The starting design was a helical minibinder of 93 residues, modelled with its second helix lying across the strands of its target, the 30S ribosomal protein S17 from a Candidatus Woesearchaeota archaeon.

The target sequence: MTKTTSTTNCADNNCPIHHGLKTHGRLFRGTVIEAKAGKTATVLWQRKAFLPKYDRYETRRTTMHTHNPECISAKKGDIVALTECKPISKTKHFVITEKIGSDYAYLAREELLIQAEAPKPKTEEETK

The starting binder: SELEELFEDLRYYFENRRMPEYALFVLDDIQHEVVRMGDKEFAEIVEELLELFEEYIEMDDPDSEEARRIKRIIYRTGRRLFRYYRYWRRRNQ

A model of the two together, with the target as the first chain:
């Protein structure tokens, strides 16, 4: 009796680990900034763009919708590896393949932003 | 070499019409390699192509006239980049 891994009660036909979703190309790293229960994660990828004309760097940000396999279940703040896969949907052409760690800088910034944007003192009349 | 692998990945994008985000990832890695080498012309072509892809990715309608114009420039700039790379490779044999 061949034991399928018990952590592999994976019903996700698009799981690169358990159901053989073909992946292609290079691995990239990004931070999950949103993870919905529908096996989708939004991943933020940042780069340092060198601007030769100005001899300086700028931070550029790109987000993408990715497939978030149940076996991985990446959460907001996780640093993940992702790669291109066959199109799973019109907007999901990338899949998370591994959790690498936690983006503590991102999490700290989110915590500060939440505190800075705490609900203003509530008045019922503003809702009109 | 690392640069050779990156240019093979970039060629794959152009030949197979992959997602433009893929090209952006590859070009970013190329830029870091080229900047480290100090080749200003190489870096300039790479950054031009990066900016074109960033603009293309942000467009709402990839079938618009503006999107087609940008894609045309992407192909032209890509050919220029590969031509420069071929020259660079011969000098580094």
């Amino acid at each position: 009796m061949t034991k399928t891994t018990s952590t592999t009660n994976c019903a996700d036909n698009n799981c690169p680990i358990h159901h053989g979703l073909k992946t292609h190309g290079r691995l990239f790293r990004g931070t999950v900034i949103e993870a919905k229960a529908g096996k989708t994660a939004t991943v933020l990828w940042q780069r340092k763009a060198f601007l030769p004309k100005y001899d300086r760097y700028e931070t550029r940000r790109t987000t993408m919708h990715t497939h978030n396999p149940e076996c991985i279940s990446a959460k907001k703040g996780d640093i993940v590896a992702l790669t291109e896969c066959k199109p799973i949907s019109k907007t999901k052409h990338f899949v998370i393949t591994e959790k690498i760690g936690s983006d503590y800088a991102y999490l700290a910034r989110e915590e500060l932003l939440i505190q800075a944007e705490a609900p203003k003192p509530k008045t019922e009349e503003e809702t009109k | 070499s690392e640069l050779e692998e990156l240019f093979e990945d970039l060629r794959y994008y152009f030949e197979n019409r992959r997602m433009p985000e893929y090209a952006l990832f590859v070009l970013d890695d190329i830029q870091h390699e080229v900047v480290r080498m100090g080749d200003k012309e190489f870096a300039e072509i790479v950054e031009e192509l990066l900016e074109l892809f960033e603009e293309y990715i942000e467009m709402d309608d990839p079938d618009s006239e503006e999107a087609r114009r940008i894609k045309r420039i992407i192909y032209r700039t890509g050919r220029r980049l590969f031509r420069y790379y071929r020259y660079w490779r011969r000098r580094n044999q």

In the middle of the interface, the binder's Phe25 sat against a hydrophobic target patch made of Phe28, Trp45, Met64 and Phe94. Acidic binder residues on either side met the target's Arg26, Arg47 and Arg60. All the structures and binding changes here came from computation, and none was measured in an experiment.

The first mutant changed Met19 to Ser, in a binder loop where the methionine had rested on target His93. This was predicted to improve binding, and it became the working design. The serine stayed against His93 and made backbone and side-chain hydrogen bonds to target Glu84, while binder Glu47 picked up target Ala49. A small hydroxyl group probably suited the nearby carboxylate.

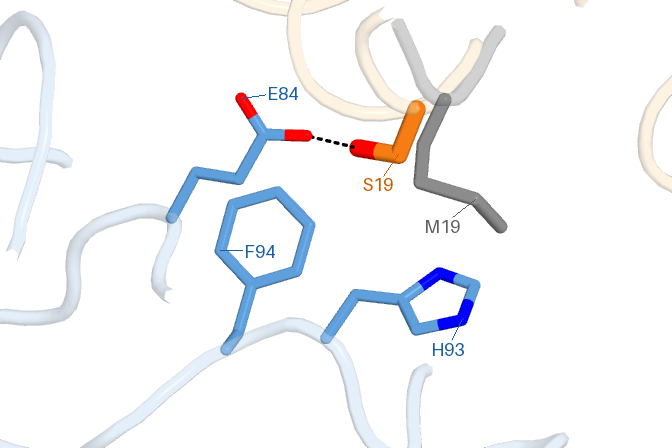
Met19 to Ser beside target Glu84, His93 and Phe94, with the old side chain gray, the new one orange and the target residues blue. Here and below, any dashes link polar atoms that lie close in one sampled model; the description keeps to bonds found in a majority of the models.

Next came Leu6 to Ile with Glu47 to Gln. The leucine had touched target Arg26, and the glutamate had paired with target Arg47 and contacted Ala49. Predicted affinity fell, and both were dropped. Ile6 only grazed the target's Arg26, while Gln47 shifted to its Pro52. Looser packing or the missing salt bridge could have been responsible.

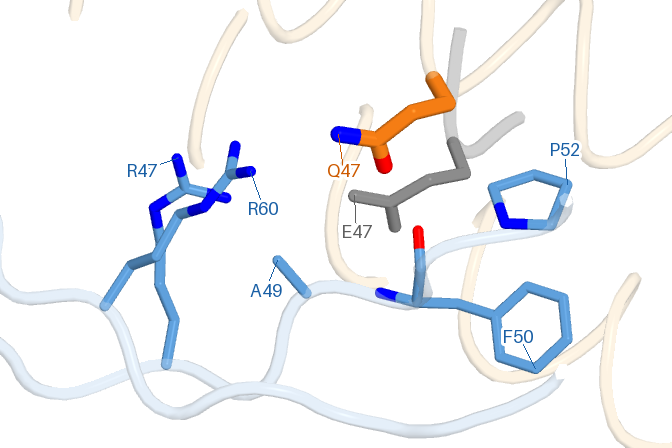
Glu47 to Gln, with target Arg47, Ala49 and Pro52.

Glu54 to Tyr replaced a third-helix residue that formed salt bridges with target Arg47 and Arg60. The mutation was expected to hurt and was not kept. The tyrosine lay against both arginines and hydrogen-bonded to Arg47, and neighbouring contacts rearranged. Apparently a neutral ring could not make up for the lost charge.

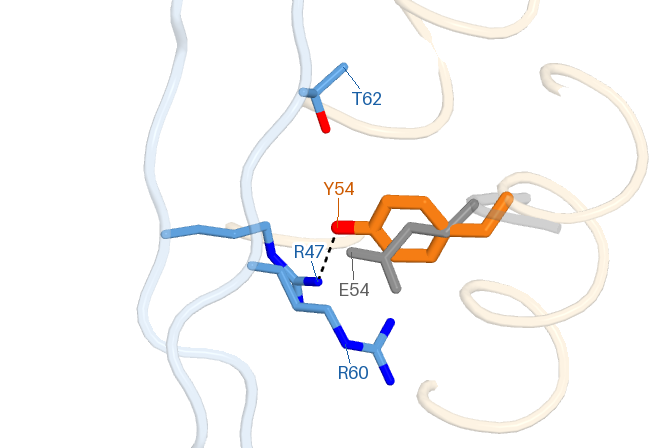
Glu54 to Tyr, with target Arg47, Arg60 and Thr62.

Tyr22 to Phe took the hydroxyl off a ring that touched target Gly25, Phe28 and Glu84. It was predicted to be neutral, so the tyrosine stayed. The phenylalanine met target His24 and Glu84, which suggested that either aromatic ring could serve here.

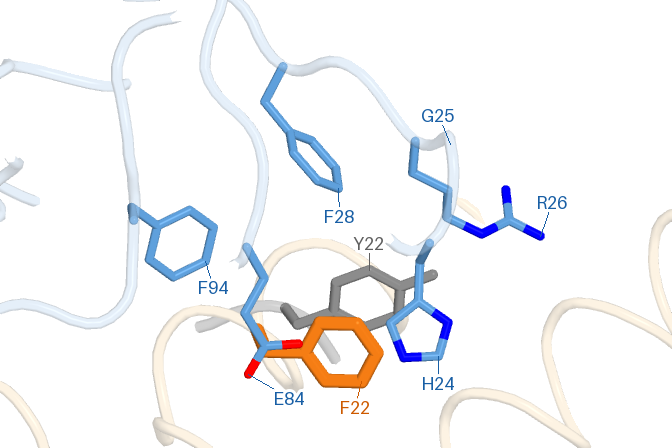
Tyr22 to Phe, among target His24, Gly25, Phe28 and Glu84.

Tyr12 to Phe and Leu50 to Ile altered residues that leaned on target His24 and Arg47, respectively. The pair was predicted to weaken binding and was set aside. Phe12 had no lasting contact, Ile50 merely brushed target Arg47 and Arg60, and the salt bridge to Arg47 from binder Glu47 gave way to one from Asp28. These mixed changes did not single out a cause.

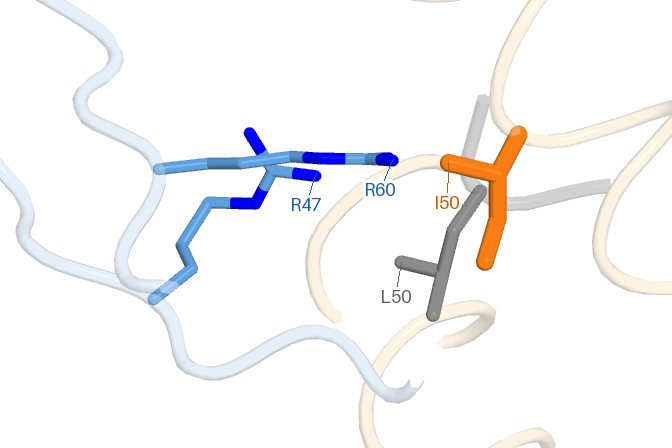
Leu50 to Ile, near target Arg47 and Arg60.

Another mutant combined Glu21 to Val with Leu50 to Met. The glutamate had lain against target Phe94, the leucine against target Arg47. Predicted affinity rose, and both mutations entered the working design. Val21 nestled against the target's Thr62, Met64 and Phe94, whereas Met50 made no consistent contact. Among other shifts, binder Gln31 regained a hydrogen bond to the backbone of target Phe50. Valine plausibly suited its largely nonpolar surroundings better than a carboxylate did, though neither mutation was tested alone.

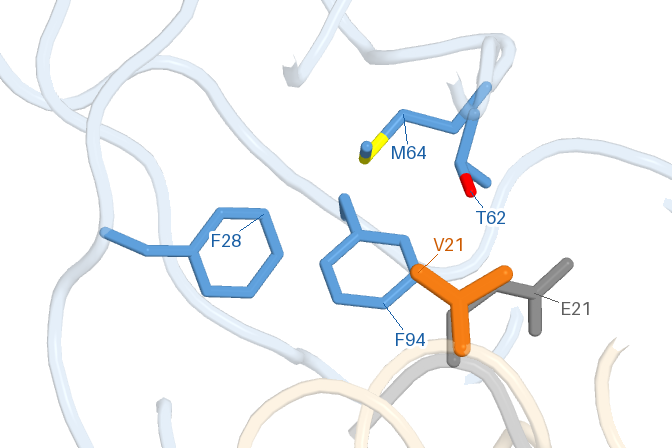
Glu21 to Val, with target Thr62, Met64 and Phe94.

Gln31 to Ala shortened the side chain that both touched target Phe50 and bonded to its backbone. This was predicted to be strongly deleterious, and the glutamine was retained. Alanine no longer engaged the target, and the distant binder residues Glu2 and Leu6 lost target Arg26. The amide's bond to the backbone may have helped to hold the whole binder in register.

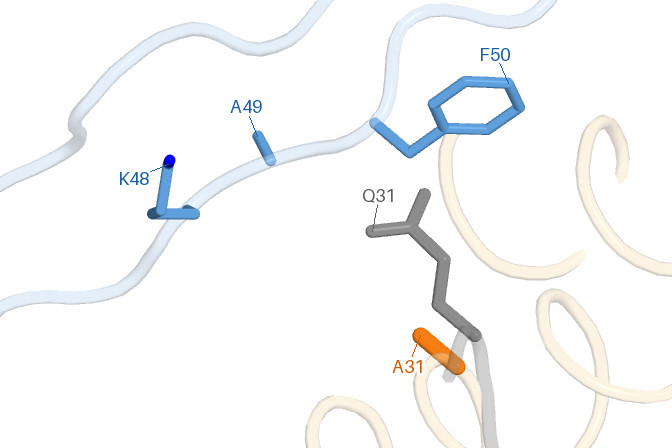
Gln31 to Ala, beside target Lys48, Ala49 and Phe50.

Arg18 to Ala was then paired with Glu54 to Lys. The arginine had touched target Glu84, and the glutamate had bridged target Arg47 and Arg60. Predicted affinity fell sharply, and the mutant was discarded. It could not be placed reliably on the target. A lysine facing arginines would probably be repelled, but losing the binder's Arg18 may also have mattered.

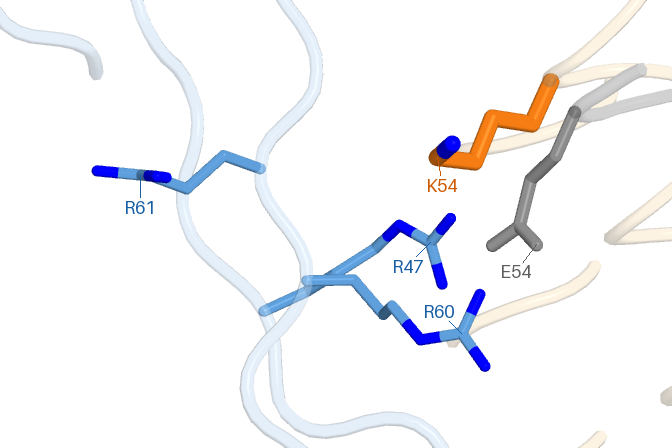
Glu54 to Lys, with target Arg47, Arg60 and Arg61.

Leu24 to Val came with Lys40 to Leu. Leu24 had pressed against target Trp45 and Arg47, while Lys40 only skimmed target Pro52. Together they were predicted to impair binding severely, and neither was carried forward. No dependable binding arrangement emerged. Valine is shorter than leucine and less comfortable in a helix, which offered one possible explanation without excluding the other mutation.

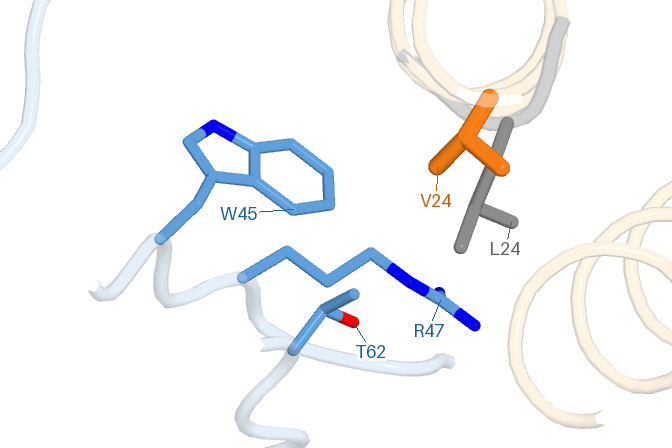
Leu24 to Val, with target Trp45, Arg47 and Thr62.

Glu51 to Val replaced a salt-bridge partner of target Arg60. Predicted affinity hardly moved, and the working design kept its glutamate. The valine made no regular contact, while binder Arg18 gained one with target His24. Perhaps this bridge was dispensable because the binder's Glu54 also paired with that arginine.

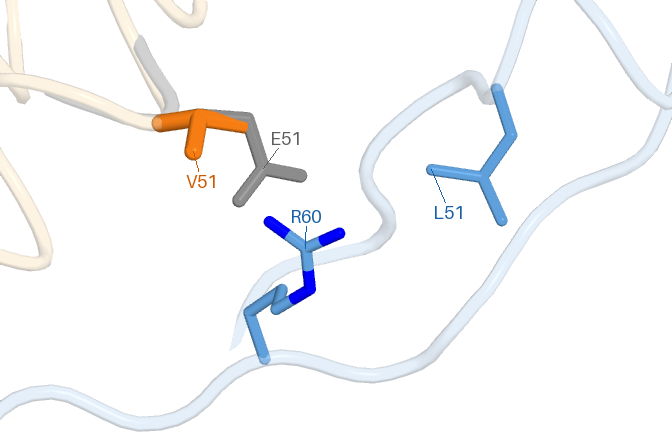
Glu51 to Val, near target Leu51 and Arg60.

Ser19 to Ala and Leu24 to Ala followed. The serine had touched target Phe94 and made a backbone hydrogen bond with Glu84, and the leucine had met target Trp45 and Arg47. The combination was expected to hurt greatly and was dropped. Its position on the target was too uncertain to read contacts from. Shortening Leu24 had again accompanied a large loss, hinting that its bulk mattered, although again it had not changed alone.

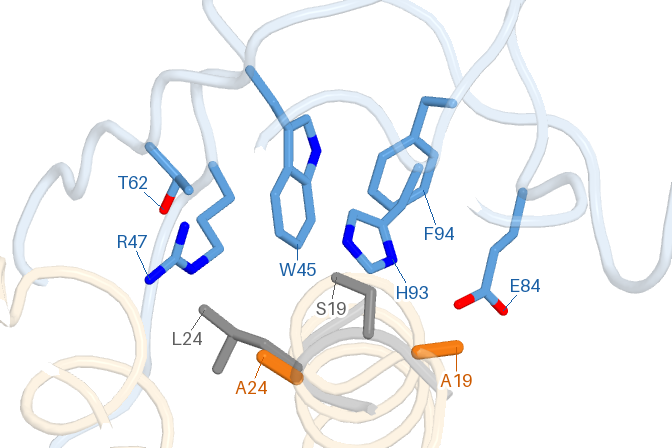
Ser19 to Ala and Leu24 to Ala, overlaid on the earlier design's pose, with target Trp45, Arg47, Glu84 and Phe94.

Tyr12 to Ser and Val35 to Met changed residues that contacted target His24 and Phe50, respectively. The mutant was predicted to be about neutral and was not adopted. Met35 still reached the target's Phe50 and Ser12 had no steady partner, but binder Arg18 moved onto target His24. Gains and losses across the interface may have roughly cancelled.

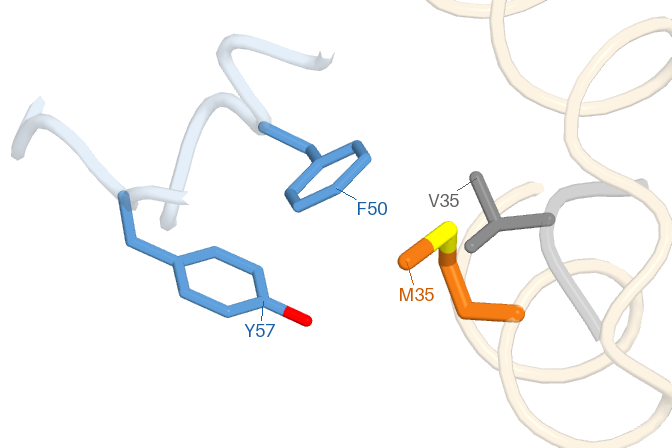
Val35 to Met, with target Phe50 and Tyr57.

At the centre of the interface, Phe25 to Met replaced a ring that by now touched target Phe28 and Trp45. This was predicted to strengthen binding, and it joined the working design. Methionine kept those neighbours and also reached target Met64 and Phe94. Its flexible chain probably followed the contours of the patch better than a rigid ring.

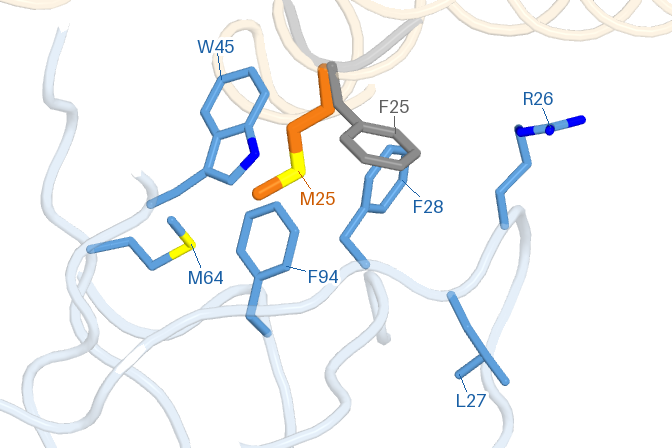
Phe25 to Met, among target Phe28, Trp45, Met64 and Phe94.

Glu54 to Asp shortened the acid that paired with target Arg47 and Arg60. It was expected to make little difference, so the glutamate remained. Aspartate preserved both salt bridges. Alongside the tyrosine and lysine mutants, this suggested that negative charge counted for more than length here.

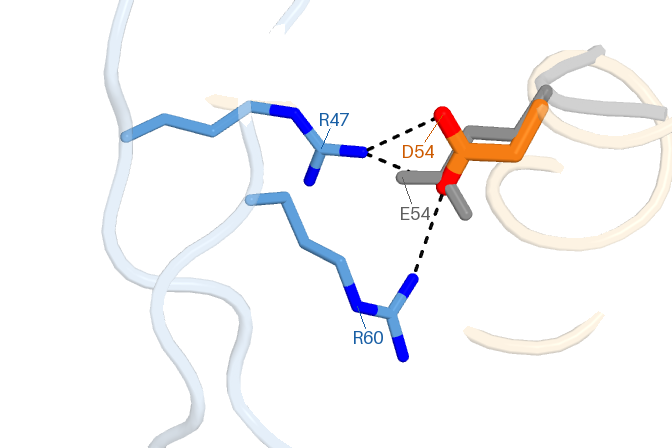
Glu54 to Asp, with target Arg47 and Arg60.

Arg18 to Gln was tried with Asp28 to Trp. The arginine had touched target His24 and formed a salt bridge with Glu84, and the aspartate had rested on target Trp45 and Arg47. Binding was predicted to weaken drastically, and both were rejected. The modelled complex gave no trustworthy contacts. Crowding by the large indole, loss of the salt bridge, or both might have been to blame.

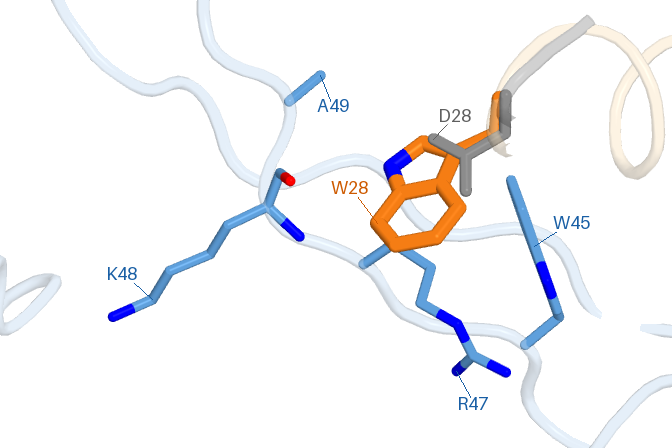
Asp28 to Trp, with target Trp45, Arg47, Lys48 and Ala49.

Glu5 to Leu and Asp28 to His combined a position lacking any stable contact with that same neighbour of target Trp45 and Arg47. Predicted affinity stayed about level, and the working design was unchanged. Leu5 remained off the interface. His28 kept the aspartate's contacts and bonded to the backbone of target Lys48, but binder Leu24 lost target Arg47, possibly offsetting the new bond.

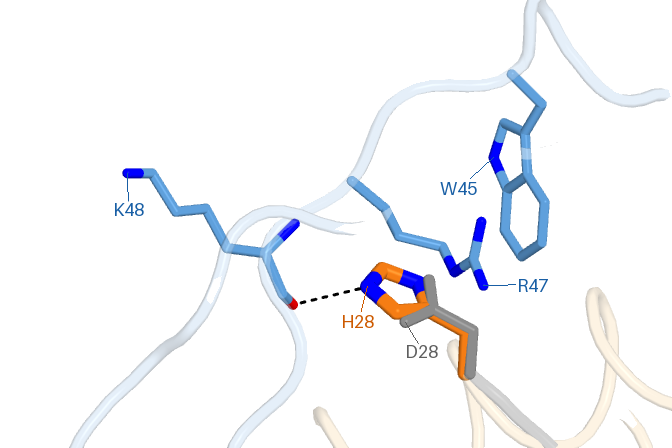
Asp28 to His, with target Trp45, Arg47 and Lys48.

Tyr12 to Ser returned, now with Asp29 to Met. The tyrosine had leaned on target His24, and the aspartate had formed a salt bridge with target Arg26. The pair was predicted to be beneficial, and both went into the working design. Met29 lay against that arginine, while Ser12 had no persistent contact. Binder Ser19 recovered a hydrogen bond to target Glu84, and Val21 lost target Thr62. Packing along an arginine's hydrocarbon stem may have been worth more than the salt bridge. The earlier neutral mutant containing Ser12 fitted that reading, but did not isolate Met29.

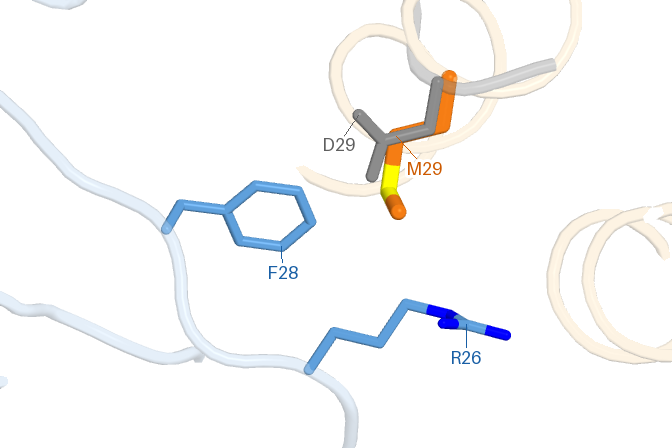
Asp29 to Met, beside target Arg26 and Phe28.

Val26 to Pro changed a second-helix residue that had no regular contact with the target. It was predicted to be highly deleterious, and the valine stayed. No convincing placement of the binder was found. Proline cannot donate a backbone hydrogen bond, so it probably distorted the helix carrying much of the interface.

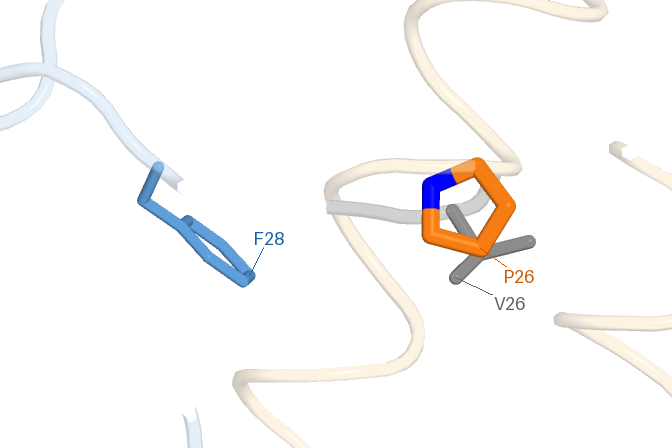
Val26 to Pro, near target Phe28.

The best design overall therefore carried Tyr12 to Ser, Met19 to Ser, Glu21 to Val, Phe25 to Met, Asp29 to Met and Leu50 to Met. It was predicted to bind far better than the starting design, with a confidently modelled interface.

Its sequence: SELEELFEDLRSYFENRRSPVYALMVLDMIQHEVVRMGDKEFAEIVEELMELFEEYIEMDDPDSEEARRIKRIIYRTGRRLFRYYRYWRRRNQ

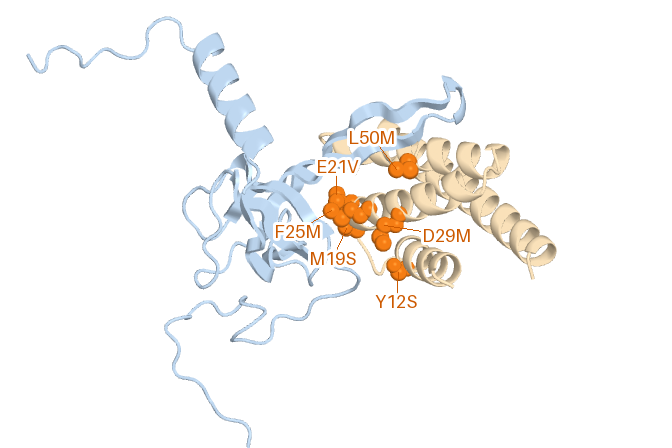
The whole final complex, with the target pale blue, the binder pale orange and the side chains that differ from the start as orange spheres.

What, then, did this target want from a binder? The predictions favored an unbroken helix presenting well-fitted nonpolar side chains to the target's Phe28, Trp45, Met64 and Phe94. On the binder, that meant a flexible methionine at 25 and, on the less direct evidence of paired mutations, valine at 21 and leucine at 24, with methionine at 29 against target Arg26.

Around that core, the predictions favored specific polar partners: binder Gln31 for the backbone of target Phe50, a small hydrogen-bonding serine at 19 for target Glu84, and an acid of either length at 54 for target Arg47 and Arg60. Binder position 22 accepted tyrosine or phenylalanine, and position 51 did not need its charge.

The predictions argued against proline in the central helix, trimming Gln31 to alanine and removing the negative charge at 54. More tentatively, since these mutations came in pairs, they also warned against shrinking the binder's Leu24, replacing its Arg18 or putting a side chain as bulky as tryptophan at 28.